# Design review: a minibinder against a Cro/C1-type helix-turn-helix protein

The starting design was an 84-residue minibinder that laid its first helix against the target, a Cro/C1-type HTH DNA-binding domain-containing protein from Pseudobutyrivibrio sp. ACV-2. Every structure and binding outcome described here was computed, and nothing was measured.

Target sequence: MLQLRIDEILKEQNHTKYWLFKRMEPMSYQNFNRIYNNETSSIKFDTLEKLKLALDVSYEDLFKEV

Starting design: SLPAGVTASDLEAFAHKELDEQGIDEAKFRVESIEPLPALSSNEHAFVLRLRDASGTVARVEVRARVEGDETDYRGRLLSLVPN

Modelled complex:
Amino acid sequence: MLQLRIDEILKEQNHTKYWLFKRMEPMSYQNFNRIYNNETSSIKFDTLEKLKLALDVSYEDLFKEV
Amino acid sequence: SLPAGVTASDLEAFAHKELDEQGIDEAKFRVESIEPLPALSSNEHAFVLRLRDASGTVARVEVRARVEGDETDYRGRLLSLVPN
Repeated sequence: MLQLRIDEILKEQNHTKYWLFKRMEPMSYQNFNRIYNNETSSIKFDTLEKLKLALDVSYEDLFKEV
Repeated sequence: SLPAGVTASDLEAFAHKELDEQGIDEAKFRVESIEPLPALSSNEHAFVLRLRDASGTVARVEVRARVEGDETDYRGRLLSLVPN
């Protein structure tokens, strides 16, 4: 099962959940939270690019298989 | 221990949001504790989050959570900001 490593990356970087949310504006908190918790079955490419740029990681680092 | 529909990660996010709205450098703070208060109603809950920065400054933020169906609305209120 494919998941995003958002929470893990934030902990590694010593950043908070709110720090990332602010950098995802104008996304709603509800949409952000579903993505953050791996509770969505799909994600737009431009959203993935925004996450990758904000977190400053490779796309390989952004994903994990569980 | 948290009420259905309320998560620690959401409480923490909205405490940081409140600090940011108050003009505080929220990124320096980390939540140390979440203390529940008596429930405000059957579907509205209150918590005090204590946050600390590297200098020892302590912020206390009340976060209220109102659970309505599948959604929870959070709002924060800064209670105190005490330097070390």

Along binder helix 1, Ser9 and Asp10 met target Lys17, while Asp10, Ala13 and Phe14 gathered around target Tyr29. Further along, the binder's His16, Lys17 and Asp20 rested against target Tyr18, as did Glu26 from the following loop. From the binder's strands, Arg30 reached target Asn14 and Thr16, and Glu71 hydrogen-bonded to target Gln30. Each mutant was made from the incumbent, the best design at the time, and compared with it.

## Helix 1 and the adjoining loop

Evaluating Asp20Trp suggested far poorer binding to the target. In helix 1, Asp20 had formed a salt bridge with target Lys22, and had both hydrogen-bonded to and packed against target Tyr18. With tryptophan, the complex could not be modelled reliably. A bulky, neutral indole was probably a poor substitute for a small carboxylate serving two polar partners.

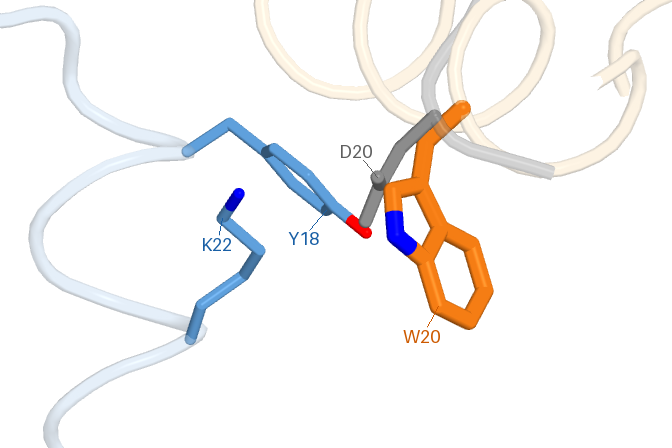
Asp20Trp beside target Tyr18 and Lys22, with the old side chain gray, the new one orange and target residues blue. In every panel, a dashed line is a polar contact in that particular model; a bond that most other predictions lack is treated as absent in the text.

The Asp10His mutant was expected to bind much less avidly than the incumbent. Near the start of helix 1, Asp10 had made a salt bridge with target Lys17 and hydrogen bonds to target Tyr29 and Asn33, while also leaning on Tyr29. The mutant had no dependable placement on the target. Histidine can hydrogen-bond, but its larger, mostly neutral ring presumably could not reproduce that arrangement.

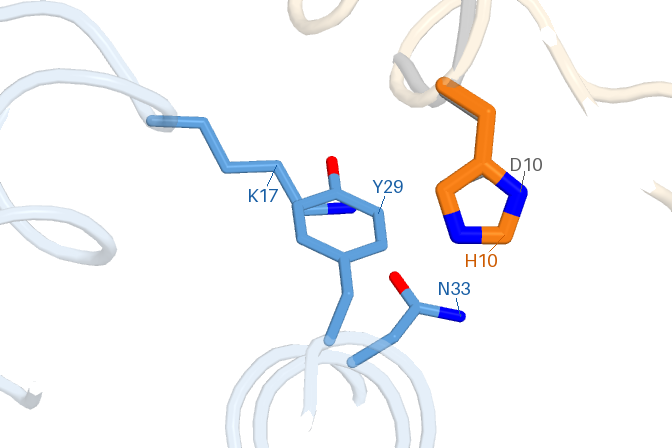
Asp10His with target Lys17, Tyr29 and Asn33.

In the model, Phe29Ala appeared to leave the binder far worse at binding. This loop phenylalanine had only grazed target Thr16, and alanine made no lasting contact. Elsewhere, binder Asp10 lost its hydrogen bond to target Asn33, and binder Arg30 stopped packing against Thr16. These indirect losses hinted that the ring supported the binder's own shape.

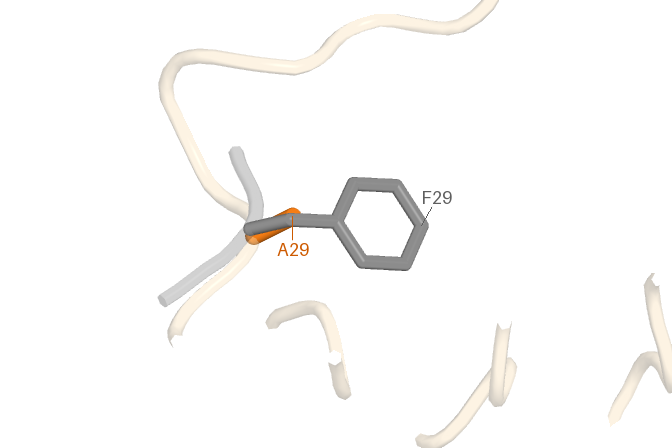
Phe29Ala, with no target residue near enough to draw.

The binder with Ser9Arg was a much weaker predicted hit than the incumbent. Ser9, in helix 1, had hydrogen-bonded to target Lys17, whereas the arginine mutant found no convincing binding position. A long, positive side chain beside that lysine may have brought both repulsion and crowding.

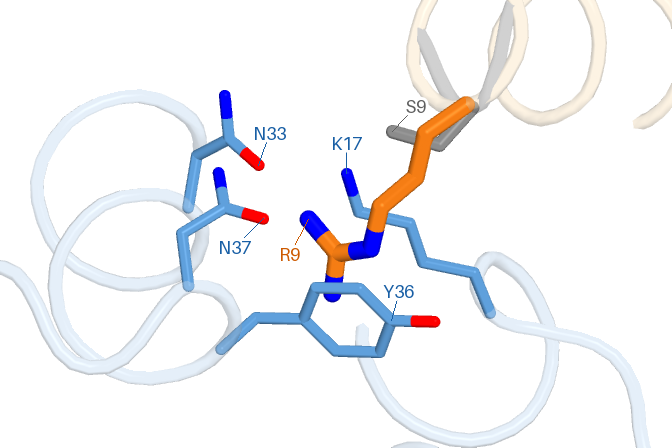
Ser9Arg laid onto the earlier design's pose, with target Lys17, Asn33, Tyr36 and Asn37.

Put simply, Asp10Leu was predicted to make the binder stick far less tightly, and its position on the target became uncertain. Leucine branches like aspartate but has neither charge nor hydrogen-bonding atoms in its side chain. It could not replace the polar links to target Lys17, Tyr29 and Asn33, which likely accounted for the loss. The starting design remained the incumbent.

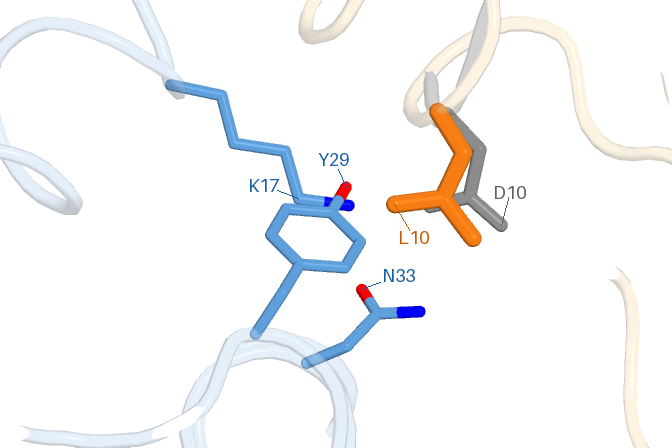
Asp10Leu superimposed on the earlier design's pose, with target Lys17, Tyr29 and Asn33.

## Loop positions

For Ala27Glu, the computed verdict was a gain. Ala27, in the loop after helix 1, had made no persistent contact. Glutamate reached target His15 and Trp19, hydrogen-bonding to and packing against both, and also hydrogen-bonded to the backbone of target Thr16. Its neighbour Glu26 gained a hydrogen bond to Thr16, while binder Arg30 gave up its packing on target Asn14 and Thr16.

Histidine, tryptophan and a backbone amide can all donate hydrogen bonds, so a carboxylate on a long side chain plausibly suited this patch. Ala27Glu was carried forward in the new incumbent.

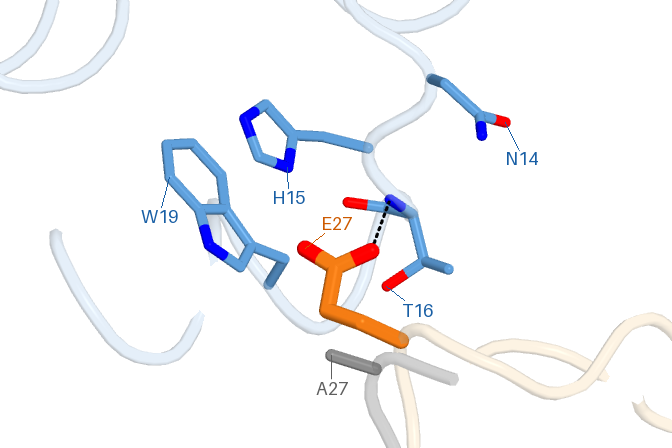
Ala27Glu with target Asn14, His15, Thr16 and Trp19.

Assessment of Pro83Arg suggested poorer binding. Neither proline nor arginine made a sustained target contact from this loop position near the binder's C-terminus, so the contacts did not explain the decline.

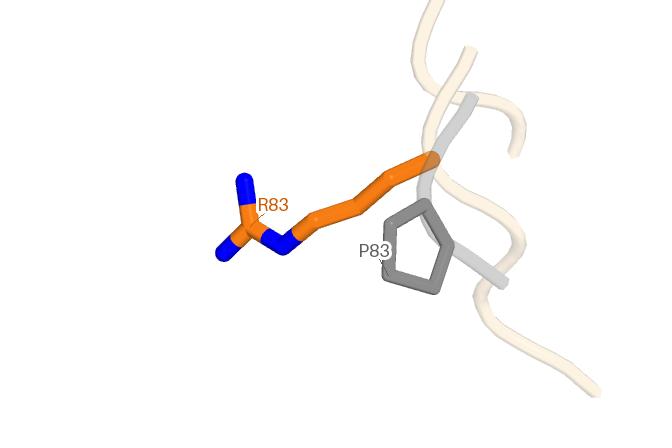
Pro83Arg, with no target residue within drawing range.

## The helical face opposite target Tyr18 and Tyr29

The His16Gln mutant was predicted to bind far less avidly than the incumbent. His16, in helix 1, had packed against target Thr16 and Tyr18, and with glutamine no reliable complex emerged. Glutamine kept the polarity but not the flat, rigid ring, which may have been what fitted against the tyrosine.

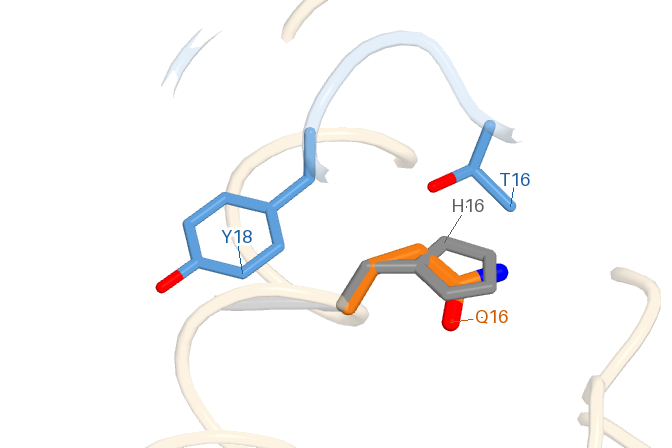
His16Gln laid onto the earlier design's pose, with target Thr16 and Tyr18.

Asp10Ser appeared in the model to leave the binder much worse at binding, with no well-defined position on the target. Serine is small and polar, but its single, shorter-reaching hydroxyl probably could not span target Lys17, Tyr29 and Asn33 as the carboxylate had.

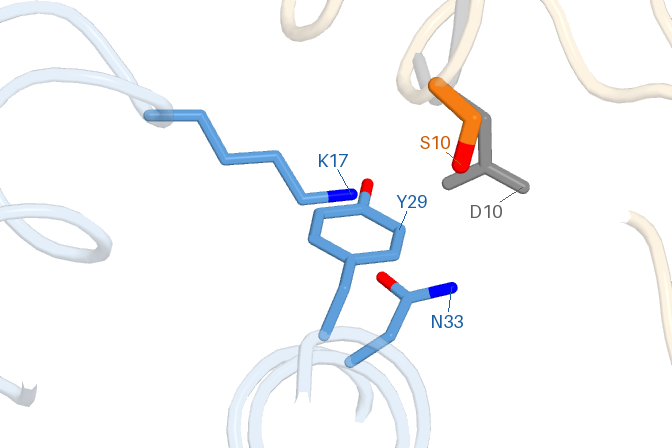
Asp10Ser overlaid on the earlier design's pose, with target Lys17, Tyr29 and Asn33.

With Asp10Glu, the binder was a far weaker hit by prediction. Glutamate still packed against target Tyr29 and hydrogen-bonded to target Asn33, but lost the hydrogen bond to Tyr29 and the salt bridge with target Lys17. Binder Ala13 also came away from Tyr29, and binder Glu26 and Glu27 lost their hydrogen bonds to target Thr16 and Trp19, respectively. Charge alone was evidently not enough: one extra methylene seemed to unsettle the fit as far away as the loop.

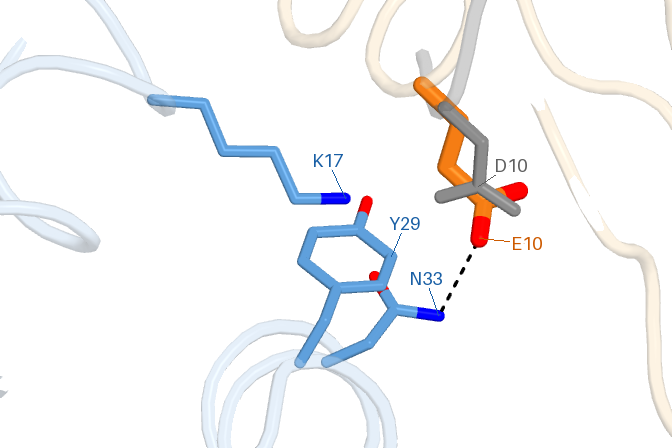
Asp10Glu with target Lys17, Tyr29 and Asn33.

## The loop beside target Thr16 and Trp19

In short, Glu27Gln was expected to make the binder stick much less tightly. The network linking Glu27 to target His15, Thr16 and Trp19 gave way to a complex that could not be placed with confidence. Glutamine has nearly the same shape, but it is neutral and trades an acceptor oxygen for a donor group, which may have been mismatched with the donors facing it.

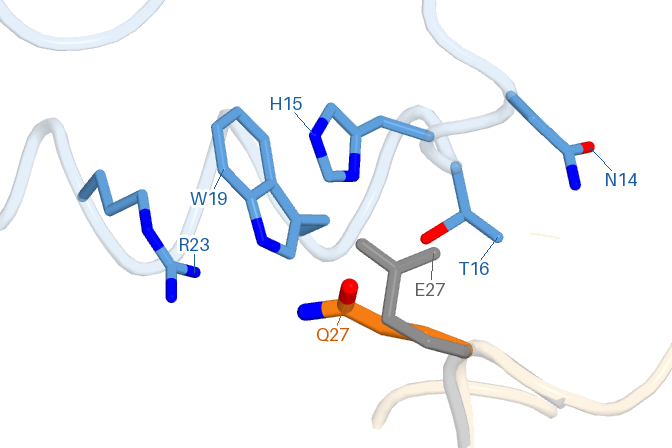
Glu27Gln laid onto the earlier design's pose, with target Asn14, His15, Thr16, Trp19 and Arg23.

The predicted verdict on Glu26Met was a heavy loss. Glu26 had hydrogen-bonded to target Thr16 and packed against target Tyr18, while the methionine mutant had no trustworthy binding arrangement. Methionine offered similar length for packing, so the missing carboxylate was the likelier cause.

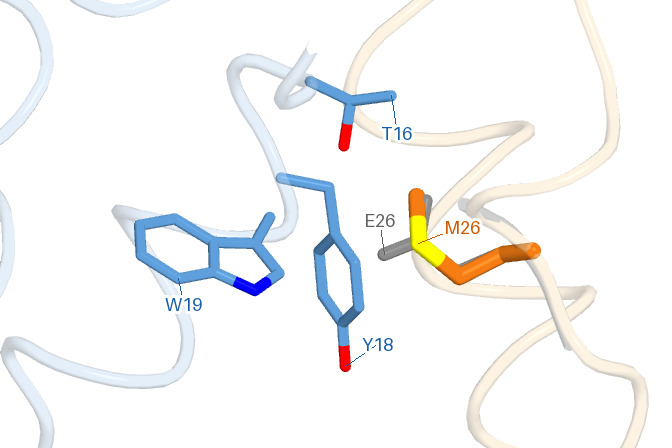
Glu26Met superimposed on the earlier design's pose, with target Thr16, Tyr18 and Trp19.

Modelling Glu26Gln suggested far poorer binding, and again left the placement unresolved. An amide could in principle have kept both the hydrogen bond to target Thr16 and the packing on target Tyr18. Together with the methionine result, this pointed to the negative charge or the stronger hydrogen-bond acceptor, although Glu26 had shown no salt bridge with the target.

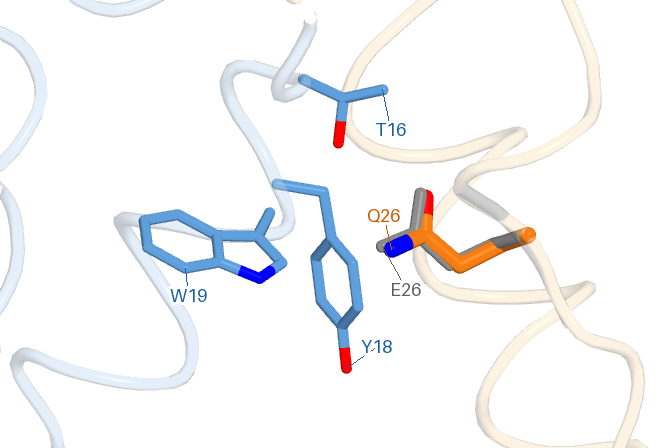
Glu26Gln overlaid on the earlier design's pose, with target Thr16, Tyr18 and Trp19.

## Polar contacts across the helix and loop

The Asp20Val mutant was expected to bind much less avidly than the incumbent. Valine kept the packing against target Tyr18 but lost the hydrogen bond to it and the salt bridge with target Lys22. Binder Glu26 picked up some packing on target Thr16, which did not compensate. Aspartate's value here therefore seemed to lie in its polar links.

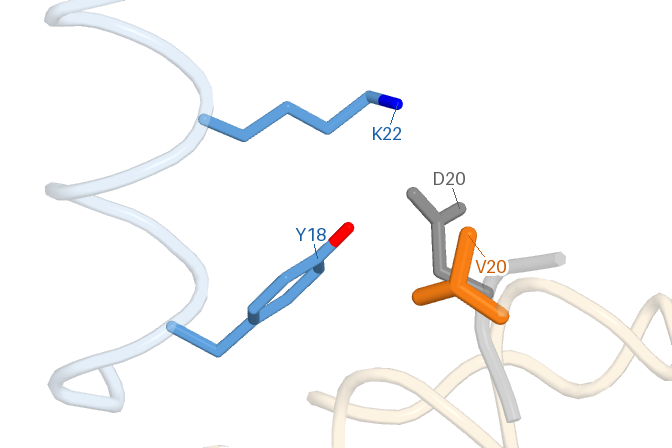
Asp20Val with target Tyr18 and Lys22.

In the model, Glu27Lys left the binder far worse at binding. Lysine only brushed target Trp19, and the hydrogen bonds to target His15, Trp19 and the Thr16 backbone disappeared. Binder Glu26 lost its bond to Thr16 as well. Lysine's ammonium group cannot accept hydrogen bonds, so the result fitted the idea that this patch favored a strong acceptor.

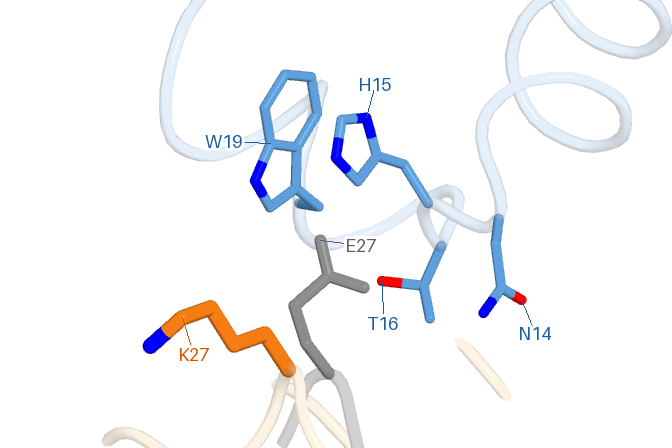
Glu27Lys with target Asn14, His15, Thr16 and Trp19.

The binder carrying Asp10Tyr was a much weaker predicted hit than the incumbent. Tyrosine packed against target Tyr29 and Asn33 but hydrogen-bonded to neither, and the salt bridge with target Lys17 was gone. Binder Arg30 also lost its hydrogen bond to the backbone of target Asn14. Aromatic packing apparently could not stand in for a short, well-placed carboxylate.

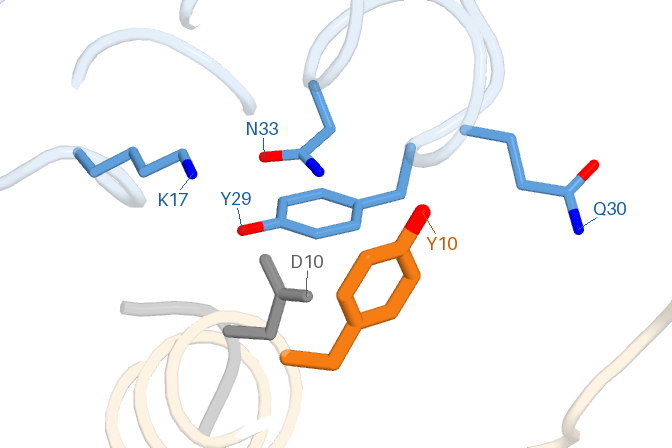
Asp10Tyr with target Lys17, Tyr29, Gln30 and Asn33.

Put plainly, Asp20Ser was predicted to make the binder stick far less tightly, and no credible complex was obtained. Serine could not form the salt bridge with target Lys22 and may have been too short to bond with target Tyr18. Like tryptophan and valine, it lacked the carboxylate, which made that group the likeliest requirement. The Ala27Glu design remained the incumbent.

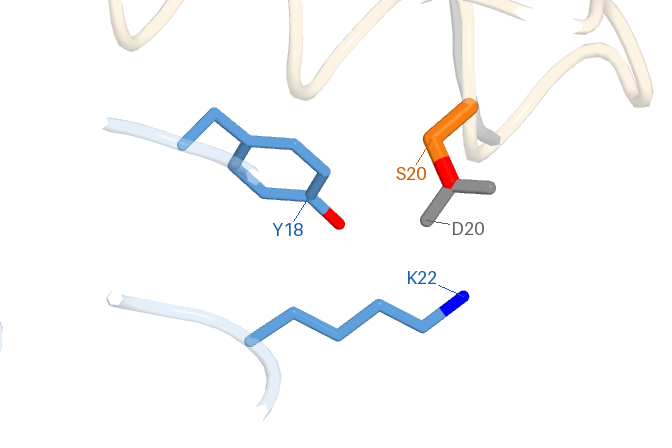
Asp20Ser laid onto the earlier design's pose, with target Tyr18 and Lys22.

## The middle of helix 1

For Ala13Val, the modelled verdict was a gain. Alanine had touched only target Tyr29, whereas valine packed against target Lys17, Tyr18 and Tyr29. Its two extra methyl groups probably filled space between the aromatic rings and the lysine's hydrocarbon stem.

Binder Asp10 lost its salt bridge with Lys17 but kept its hydrogen bonds to target Tyr29 and Asn33. That bridge thus looked dispensable, at least with valine present, and the Asp10 substitutions may have suffered more from disturbed hydrogen bonding and fit. Ala13Val was carried forward in the new incumbent.

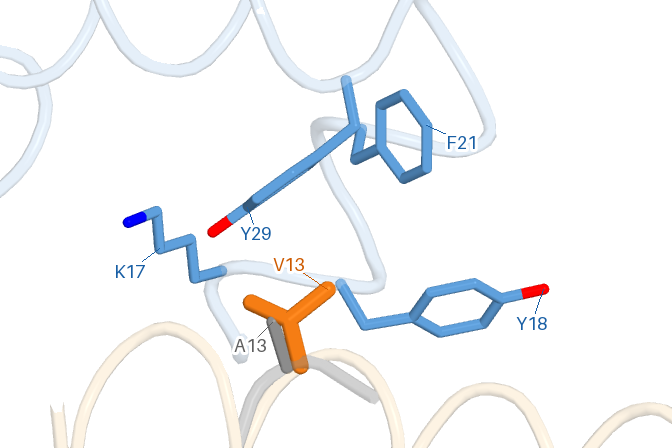
Ala13Val with target Lys17, Tyr18, Phe21 and Tyr29.

## Strand 4 and target Gln30

Evaluating Glu71Asp suggested essentially unchanged binding. In the incumbent, Glu71 packed against target Gln30, though without the hydrogen bond seen in the starting design. The shorter aspartate made a hydrogen bond to Gln30 instead. The two contacts seemed roughly interchangeable, and Glu71 was retained.

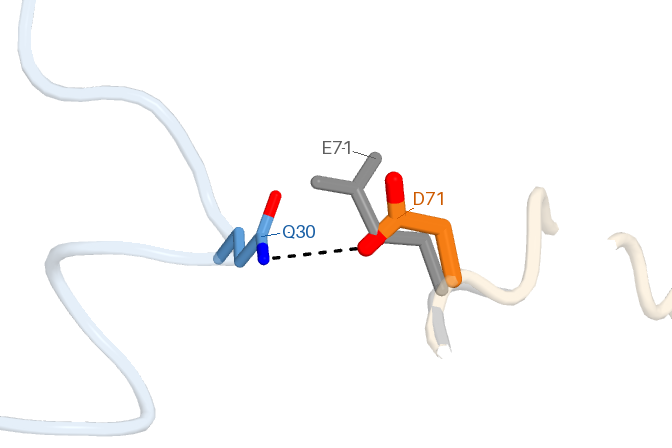
Glu71Asp with target Gln30.

## The assembled interface

The best design overall was Ala13Val/Ala27Glu. It had a confidently modelled interface and was predicted to bind far better than the starting design.

Final design: SLPAGVTASDLEVFAHKELDEQGIDEEKFRVESIEPLPALSSNEHAFVLRLRDASGTVARVEVRARVEGDETDYRGRLLSLVPN

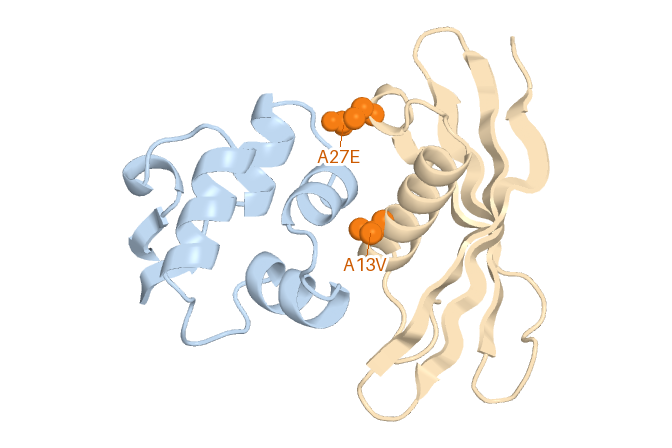
The whole final complex, with the target pale blue, the binder pale orange and the side chains that differ from the start as orange spheres.

The predictions favored a compact hydrophobic contact flanked by precisely placed acids. Valine at binder position 13 fitted among target Lys17, Tyr18 and Tyr29, alongside binder Phe14 on Tyr29 and binder His16 and Lys17 on Tyr18. Aspartate was favored at position 10, to hydrogen-bond with target Tyr29 and Asn33, and at position 20, to engage target Tyr18 and Lys22. In the loop, glutamate was favored at position 26 for target Thr16 and Tyr18, and at position 27 for target His15, Trp19 and the Thr16 backbone. Either acid served at position 71.

The same predictions argued against neutralizing the acids at positions 10, 20, 26 and 27, even with a matching amide in the loop, and against lengthening Asp10. They also disfavored arginine in place of Ser9, lysine at position 27, and exchanging the His16 ring for glutamine. Binder Phe29 and Pro83 were best kept too, although they made little or no contact with the target.